A binder for this site on the ABM domain-containing protein from Methanosarcinaceae faced a mixed chemical problem. It had to cover leucine, phenylalanine and proline side chains while accommodating the charged groups around them, many of them acidic, and the polar backbone of a neighbouring loop. All structures and binding effects here came from computed models of the complex, not from measurement.

Target sequence: MTIRVVAKNQVKPEKVQEFMGLCKNLVEETLKEEGCIEYGVYQELENPEALTMLEEWKDESSLDEHLKSNHFREIFPLLSECLEKETEISICRKKL

Starting 63-residue minibinder: SDELRAEYERLLEKAIAEFPVRAARQALLRILARYGAPGNPDAIDEIREIFEEIKAEVEAEQQ

A model of the two together, with the target as the first chain:
Amino acid sequence: MTIRVVAKNQVKPEKVQEFMGLCKNLVEETLKEEGCIEYGVYQELENPEALTMLEEWKDESSLDEHLKSNHFREIFPLLSECLEKETEISICRKKL
Amino acid sequence: SDELRAEYERLLEKAIAEFPVRAARQALLRILARYGAPGNPDAIDEIREIFEEIKAEVEAEQQ
């Protein structure tokens, strides 16, 4: 069963452009990972500071390899510096 | 900073090596999410506290 990750970020208004630039690099490297089915960044239509990562992984092992990857470990702390508050992360097993 | 980066890399490597997979995932997510912005003198202490918190939970579950 695949793993769905939803990571909701509330970005400081003045940091949105910087956040998106970092995300672009993260997405490019992450899509090269074997277990990555989907990895994208979505901006709310009505709230441009609300950016959500929507991810899908083959299994938990694939997600864990992503979290240990150099690109995730290097970029995620820089993304976190752009935020108003800590990222809200839900890691779910797809049931249906 | 270089110092903060070195410390969280050290703690993450230790968690990956020593913790069960689920706890190592928690360590990765919480330590990396708890960032130390440049100029935050408490950032290193905060990630160490997170590490020790998870370690204590792992030890308790192994009782």
């Amino acid at each position: 069963m695949t793993i769905r990750v939803v990571a909701k970020n509330q970005v400081k208004p003045e940091k949105v452009q910087e956040f998106m630039g970092l995300c672009k690099n993260l997405v490019e490297e992450t899509l090269k990972e074997e277990g990555c089915i989907e990895y994208g960044v979505y901006q709310e239509l009505e709230n441009p500071e609300a950016l959500t990562m929507l991810e899908e992984w083959k299994d938990e092992s694939s997600l864990d390899e992503h979290l240990k990857s150099n690109h995730f470990r290097e970029i995620f702390p820089l993304l976190s510096e752009c935020l108003e508050k800590e990222t809200e992360i839900s890691i779910c097993r797809k049931k249906l | 900073s270089d110092e903060l980066r070195a410390e969280y890399e050290r703690l993450l490597e230790k968690a990956i090596a020593e913790f069960p997979v689920r706890a190592a995932r928690q360590a990765l997510l919480r330590i990396l999410a708890r960032y130390g912005a440049p100029g935050n003198p408490d950032a290193i202490d905060e990630i160490r506290e997170i590490f020790e918190e998870i370690k204590a939970e792992v030890e308790a579950e192994q009782q």

In the starting model, the binder's second helix set Leu28 and Leu29 against target Leu67, and Leu32 against target Phe72, Arg73, Phe76 and Pro77. Its first helix and the loop after the second added further contacts. Each design below applied swaps to the current lead, initially this binder.

## Design 1: Leu12 and Arg25

Swapping leucine 12 to alanine and arginine 25 to glutamine was predicted to impair recognition. In the first helix, Leu12 had only grazed target Arg73, whereas Arg25, in the second, had formed salt bridges with target Glu60 and Asp64. The variant could not be placed reliably. Lost charge pairing was a plausible cause, although neither swap was isolated.

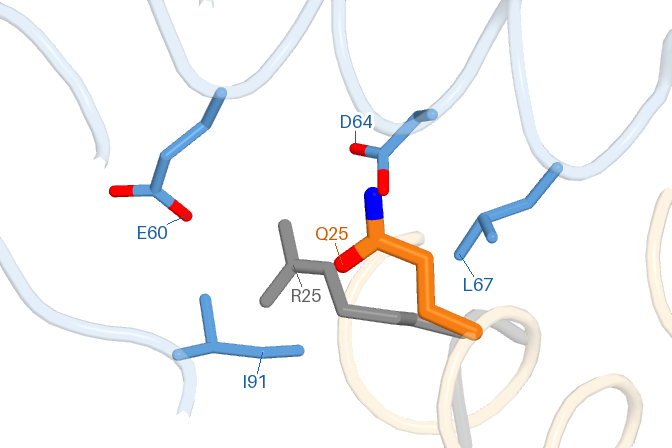
Arginine 25 (gray) to glutamine (orange), overlaid on the earlier pose, with target Glu60, Asp64, Leu67 and Ile91 in blue. Only one of the repeated predictions is pictured each time, with dashes for its possible hydrogen bonds; the text follows the consensus of the predictions, so the two can differ.

## Design 2: Val21 and Ala33

The variant with valine 21 to isoleucine and alanine 33 to tyrosine performed worse than the current lead in modelling. These second-helix residues had brushed target Asp64 and rested on target Glu86, respectively. Both swaps added bulk, so crowding was possible, but no dependable pose emerged to show it.

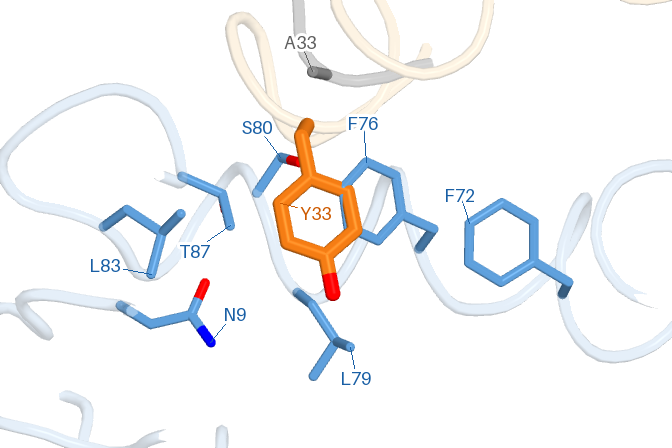
Alanine 33 to tyrosine, overlaid on the earlier pose near target Phe76, Ser80 and Thr87.

## Design 3: Arg25 and Leu32

The computed verdict on arginine 25 to histidine with leucine 32 to isoleucine was a probable loss of affinity. The binding geometry became uncertain. Histidine, shorter and mostly neutral, may have forfeited the salt bridges, while isoleucine's branch near the backbone may have fitted poorly against target Phe72 and Phe76.

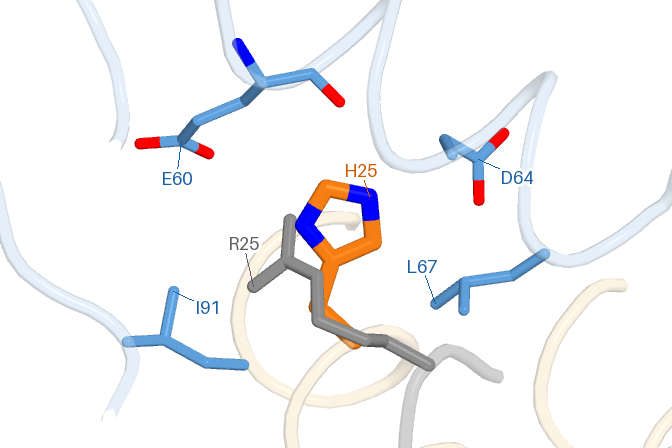
Arginine 25 to histidine, with target Glu60, Asp64 and Leu67.

## Design 4: Leu32 and Ala33

After swaps of leucine 32 to valine and alanine 33 to glutamate, predicted affinity sank below the current lead's. Without a trustworthy pose, the causes could only be inferred: valine had less reach toward the target's phenylalanines, and glutamate brought negative charge near target Glu86.

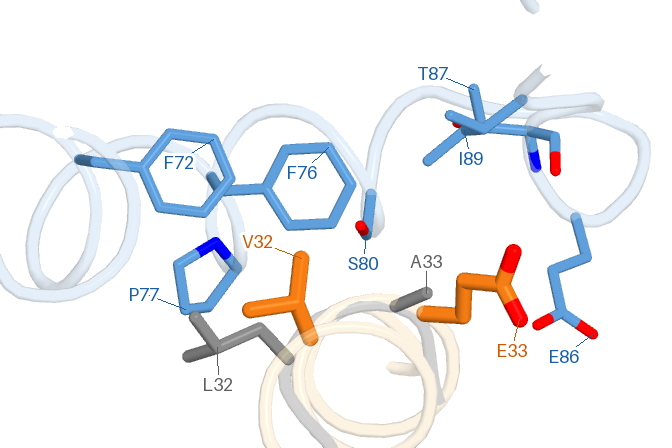
Leucine 32 to valine and alanine 33 to glutamate, overlaid on the earlier pose near target Phe72, Phe76 and Glu86.

## Design 5: Glu13 and Tyr35

With glutamate 13 to aspartate and tyrosine 35 to proline in place, the target was predicted to be engaged better. In the first helix, Glu13 had scarcely met target Arg73, but Asp13 formed a salt bridge with it. In the loop, Tyr35 had lain against target Glu81, whereas Pro35 nestled against target Leu83, Lys85 and Glu86.

Binder Ala33 also gained a backbone-to-backbone hydrogen bond with target Thr87, although binder Leu32 left target Pro77. Proline's ring may have shaped the loop favourably, but credit could not be divided. Both swaps were carried forward.

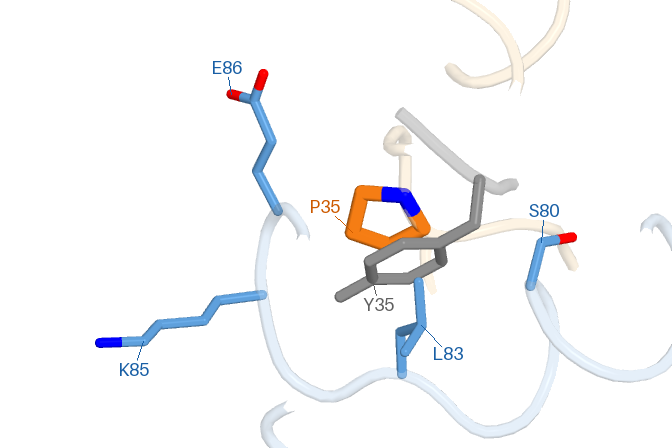
Tyrosine 35 to proline, with the old binder overlaid on the new pose near target Leu83, Lys85 and Glu86.

## Design 6: Arg5, Arg34 and Ala37

Swapping arginine 5 to lysine, arginine 34 to alanine and alanine 37 to lysine was predicted to damage recognition severely. Arg5 in the first helix and Ala37 in the loop had made only glancing contacts, while loop residue Arg34 had paired with target Glu86. No credible complex emerged, and no single swap could be blamed.

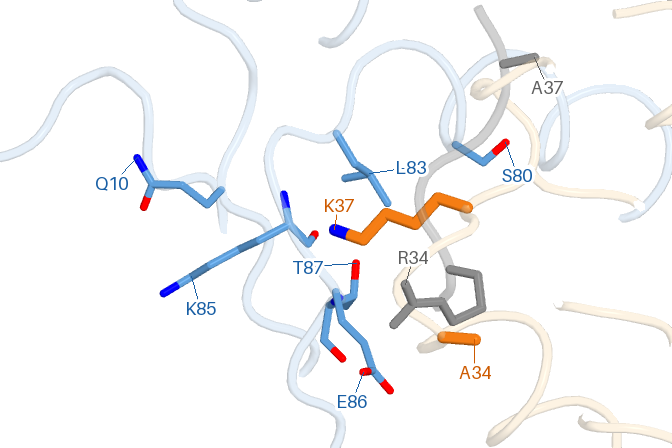
Arginine 34 to alanine and alanine 37 to lysine, overlaid on the earlier pose near target Ser80, Lys85 and Glu86.

## Design 7: Arg34

The arginine 34 to glutamine variant performed on par with the current lead in modelling. A hydrogen bond replaced the salt bridge to target Glu86, and binder Pro38 gained contact with target Pro77 and Glu81. A neutral polar group apparently sufficed at position 34, but the swap was not kept.

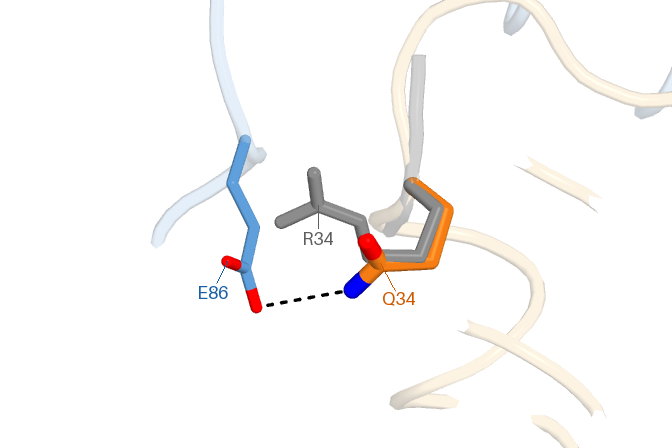
Arginine 34 to glutamine, with target Glu86.

## Design 8: Ile31 and Arg34

For isoleucine 31 to aspartate with arginine 34 to lysine, the prediction was a large loss of affinity. The pose was unresolved. Lysine retained the charge that had paired with target Glu86, and Ile31 had made no consistent target contact. Aspartate, a poor helix former, may have unsettled the second helix, though its effect was not isolated.

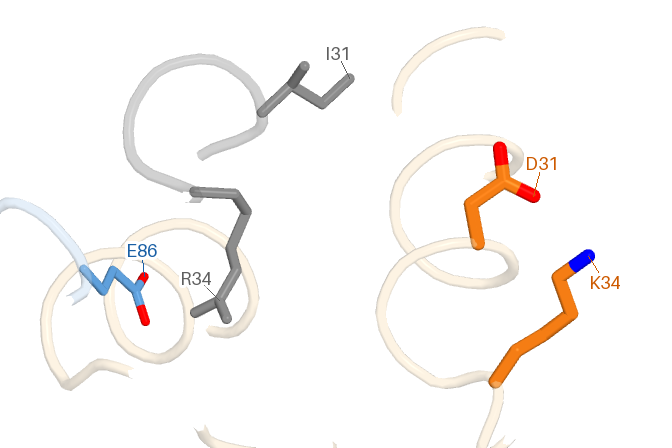
Arginine 34 to lysine and isoleucine 31 to aspartate, overlaid on the earlier pose with target Glu86.

## Design 9: Leu28 and Ala33

After swaps of leucine 28 to alanine and alanine 33 to valine, predicted affinity fell far below the current lead's. Ala28 no longer reached target Leu67. Val33 touched target Glu86, Thr87 and Ile89 but lacked the backbone hydrogen bond to Thr87, and binder Pro35 left target Leu83. The added packing apparently could not repay these losses.

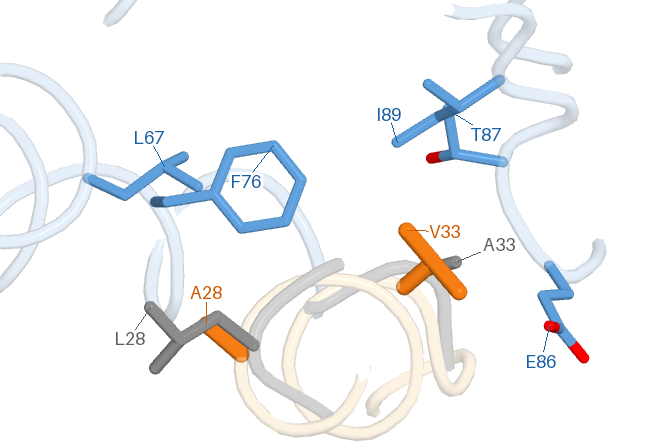
Alanine 33 to valine and leucine 28 to alanine, with target Leu67, Thr87 and Ile89.

## Design 10: Ala37

With alanine 37 to glycine in place, modelled engagement improved. Alanine had skimmed target Glu81, and glycine likewise only skimmed target Pro77, Ser80 and Glu81, so local contacts explained little. Elsewhere, binder Arg22 gained a salt bridge to target Glu60. Glycine's backbone freedom may have helped the loop settle. This design became the current lead.

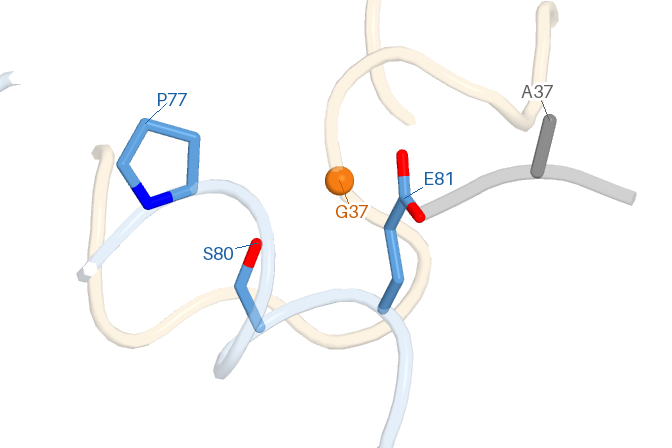
Alanine 37 to glycine, with the old binder overlaid on the new pose near target Pro77, Ser80 and Glu81.

## Design 11: Arg34 and Pro35

Swapping arginine 34 to serine and proline 35 to tryptophan was predicted to weaken recognition. Ser34 hardly reached target Glu86, and Trp35 abandoned proline's partners for target Pro77 and Ser80. Backbone hydrogen bonds from binder Ala33 to target Thr87 and binder Gly36 to target Ser80 disappeared, suggesting that the loop had shifted.

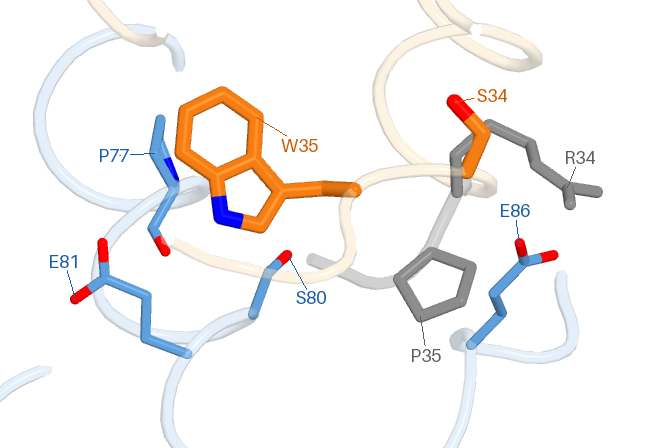
Proline 35 to tryptophan and arginine 34 to serine, with the old binder overlaid on the new pose near target Pro77, Ser80 and Glu86.

## Design 12: Tyr8

The tyrosine 8 to isoleucine variant performed far worse than the current lead in modelling. Tyr8, in the first helix, had rested on target Pro77, whereas isoleucine found no lasting partner. Binder Gly36 also lost its bond to target Ser80. Aromatic rings pack well against proline, and this pairing may have steadied the wider interface.

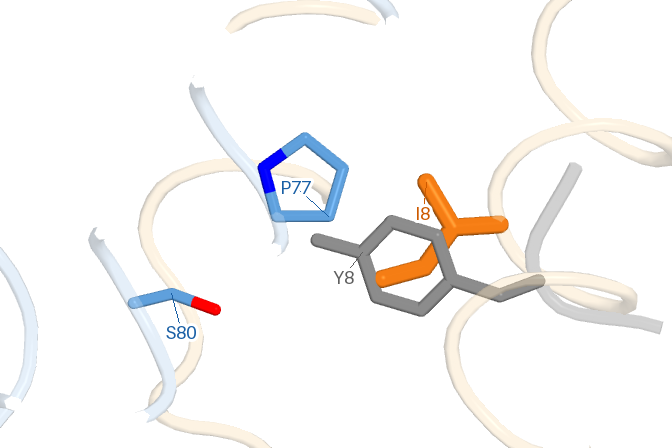
Tyrosine 8 to isoleucine, with target Pro77 and Ser80.

## Design 13: Glu9, Ile44 and Glu49

The computed verdict on glutamate 9 to methionine, isoleucine 44 to valine and glutamate 49 to arginine was a probable gain in affinity. In the first helix, Met9 traded a salt bridge with target Arg73 for packing against both Arg73 and Pro77. Broader nonpolar coverage may have helped, although the other swaps, in the third helix and without steady target contacts, could have acted indirectly. All three were carried forward.

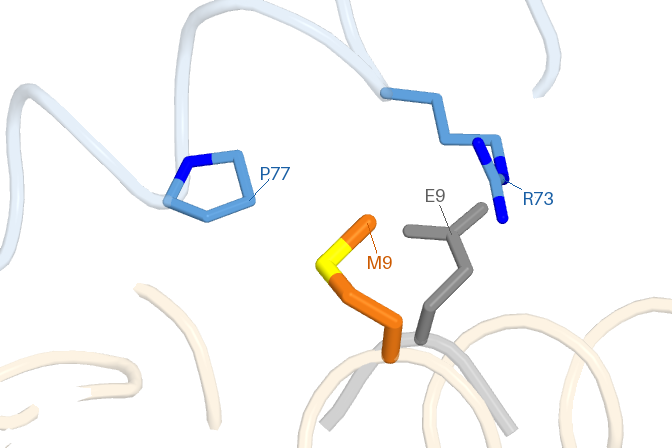
Glutamate 9 to methionine, with target Arg73 and Pro77.

## Design 14: Arg25

After the lone swap of arginine 25 to glutamine, predicted affinity dropped far below the current lead's. Glutamine still touched target Leu67 but lost the salt bridges to target Glu60 and Asp64, and binder Leu29 slipped off Leu67. Consistent with designs 1 and 3, this acidic pair appeared to need a positive partner.

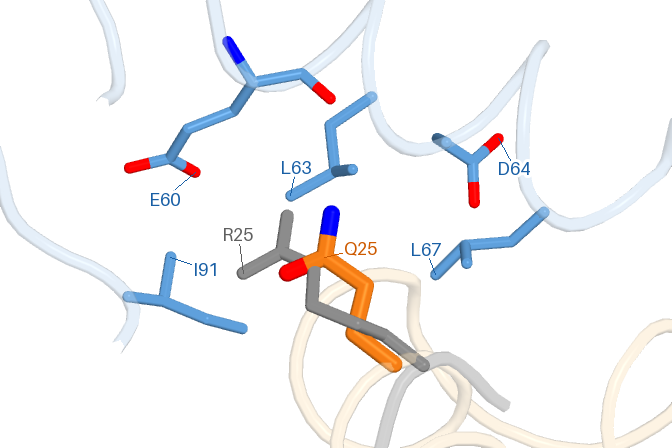
Arginine 25 to glutamine, with target Glu60, Asp64 and Leu67.

## Design 15: Gly36

With glycine 36 to aspartate in place, modelled engagement was worse. This loop position lost its backbone hydrogen bond to target Ser80, as did binder Leu32. Aspartate merely brushed target Ser80 and Glu81, perhaps hindered by its more restricted backbone or by charge repulsion.

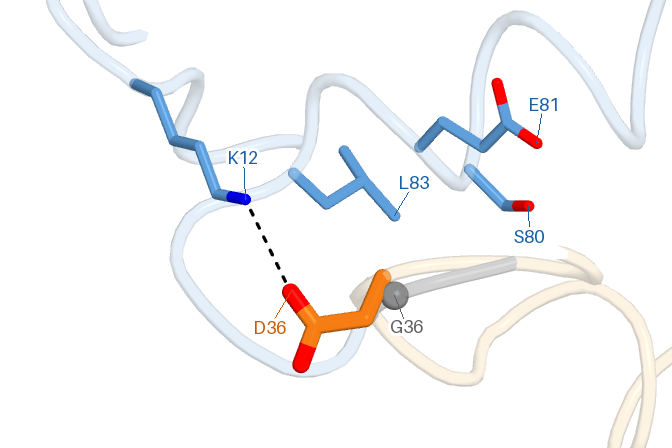
Glycine 36 to aspartate, with target Ser80, Glu81 and Leu83.

## Design 16: Arg5

Swapping arginine 5 to asparagine was predicted to weaken recognition sharply. In the current lead, Arg5 formed a salt bridge with target Glu81, which the short, neutral asparagine did not replace. Binder Met9 and Leu32 also left target Pro77, suggesting that the bridge supported nearby packing.

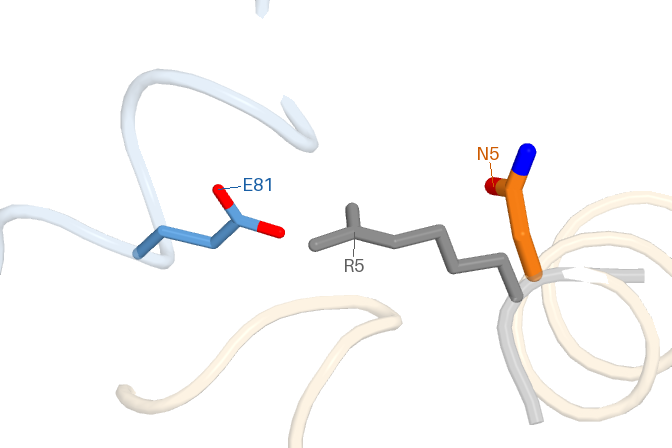
Arginine 5 to asparagine, with target Glu81.

## Design 17: Arg34

The arginine 34 to glutamate variant performed far worse than the current lead in modelling. A negative charge replaced the salt-bridge partner of target Glu86, and no reliable pose remained. Because neutral glutamine had been tolerated, repulsion was a likelier cause than the missing bridge alone.

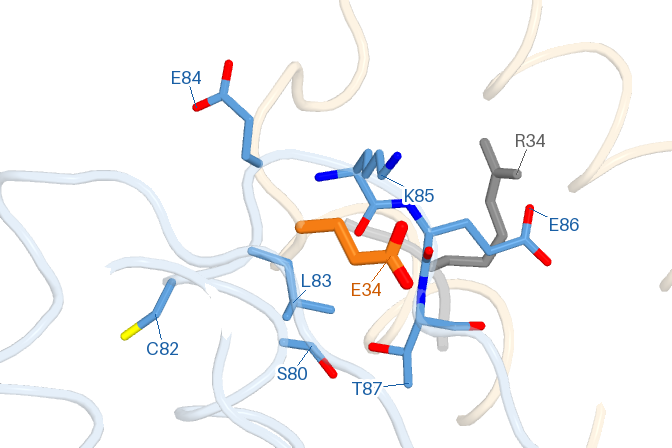
Arginine 34 to glutamate, overlaid on the earlier pose near target Glu84, Lys85 and Glu86.

## Design 18: Arg34 and Ile47

For arginine 34 to glutamine with isoleucine 47 to alanine, the prediction was a large gain in affinity. Gln34 lay against target Glu86, with a hydrogen bond replacing the salt bridge. Position 47, in the third helix, made no steady target contact before or after, so contacts did not explain the gain. Glutamine alone had made little difference in an earlier lead, suggesting a role for Ala47 or the intervening swaps. Both were kept.

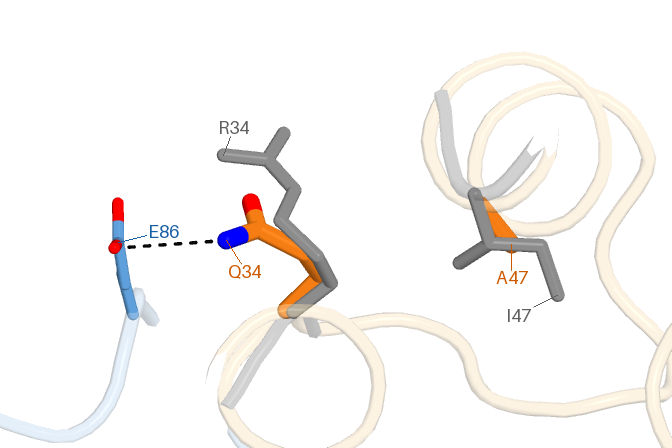
Arginine 34 to glutamine and isoleucine 47 to alanine, with target Glu86.

## What the predictions favoured

Design 18 was the best overall, with predicted binding far better than the starting binder's. It combined the swaps from designs 5, 10, 13 and 18.

Final sequence: SDELRAEYMRLLDKAIAEFPVRAARQALLRILAQPGGPGNPDAVDEARRIFEEIKAEVEAEQQ

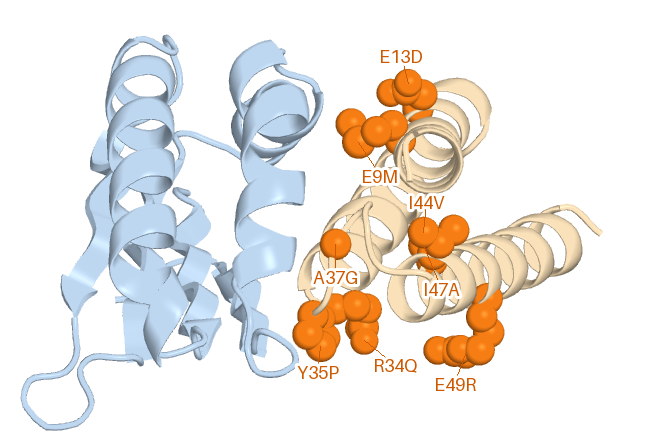
The final complex, with the target pale blue, the binder pale orange and side chains that differ from the start as orange spheres.

The predictions favoured nonpolar packing bordered by complementary charges. Binder Leu28 and Leu29 covered target Leu67, binder Leu32 met the target's phenylalanines, and the binder's aromatic Tyr8 and flexible Met9 covered target Pro77. Single swaps supported binder Arg25 opposite target Glu60 and Asp64, and binder Arg5 opposite target Glu81. Binder Asp13 paired with target Arg73 but was never tested alone.

Around the binder's loop, the models favoured small Ala33 and Gly36 for backbone bonding to target Thr87 and Ser80, with Pro35, Gly37 and a long hydrogen-bond donor, glutamine or arginine, at position 34. They disfavoured acids at 34 or 36, neutral replacements at 5 or 25, and loss of the ring at 8. Less certainly, because these swaps came with others, they also disfavoured shortening Leu28 or Leu32 and enlarging Ala33 or Pro35.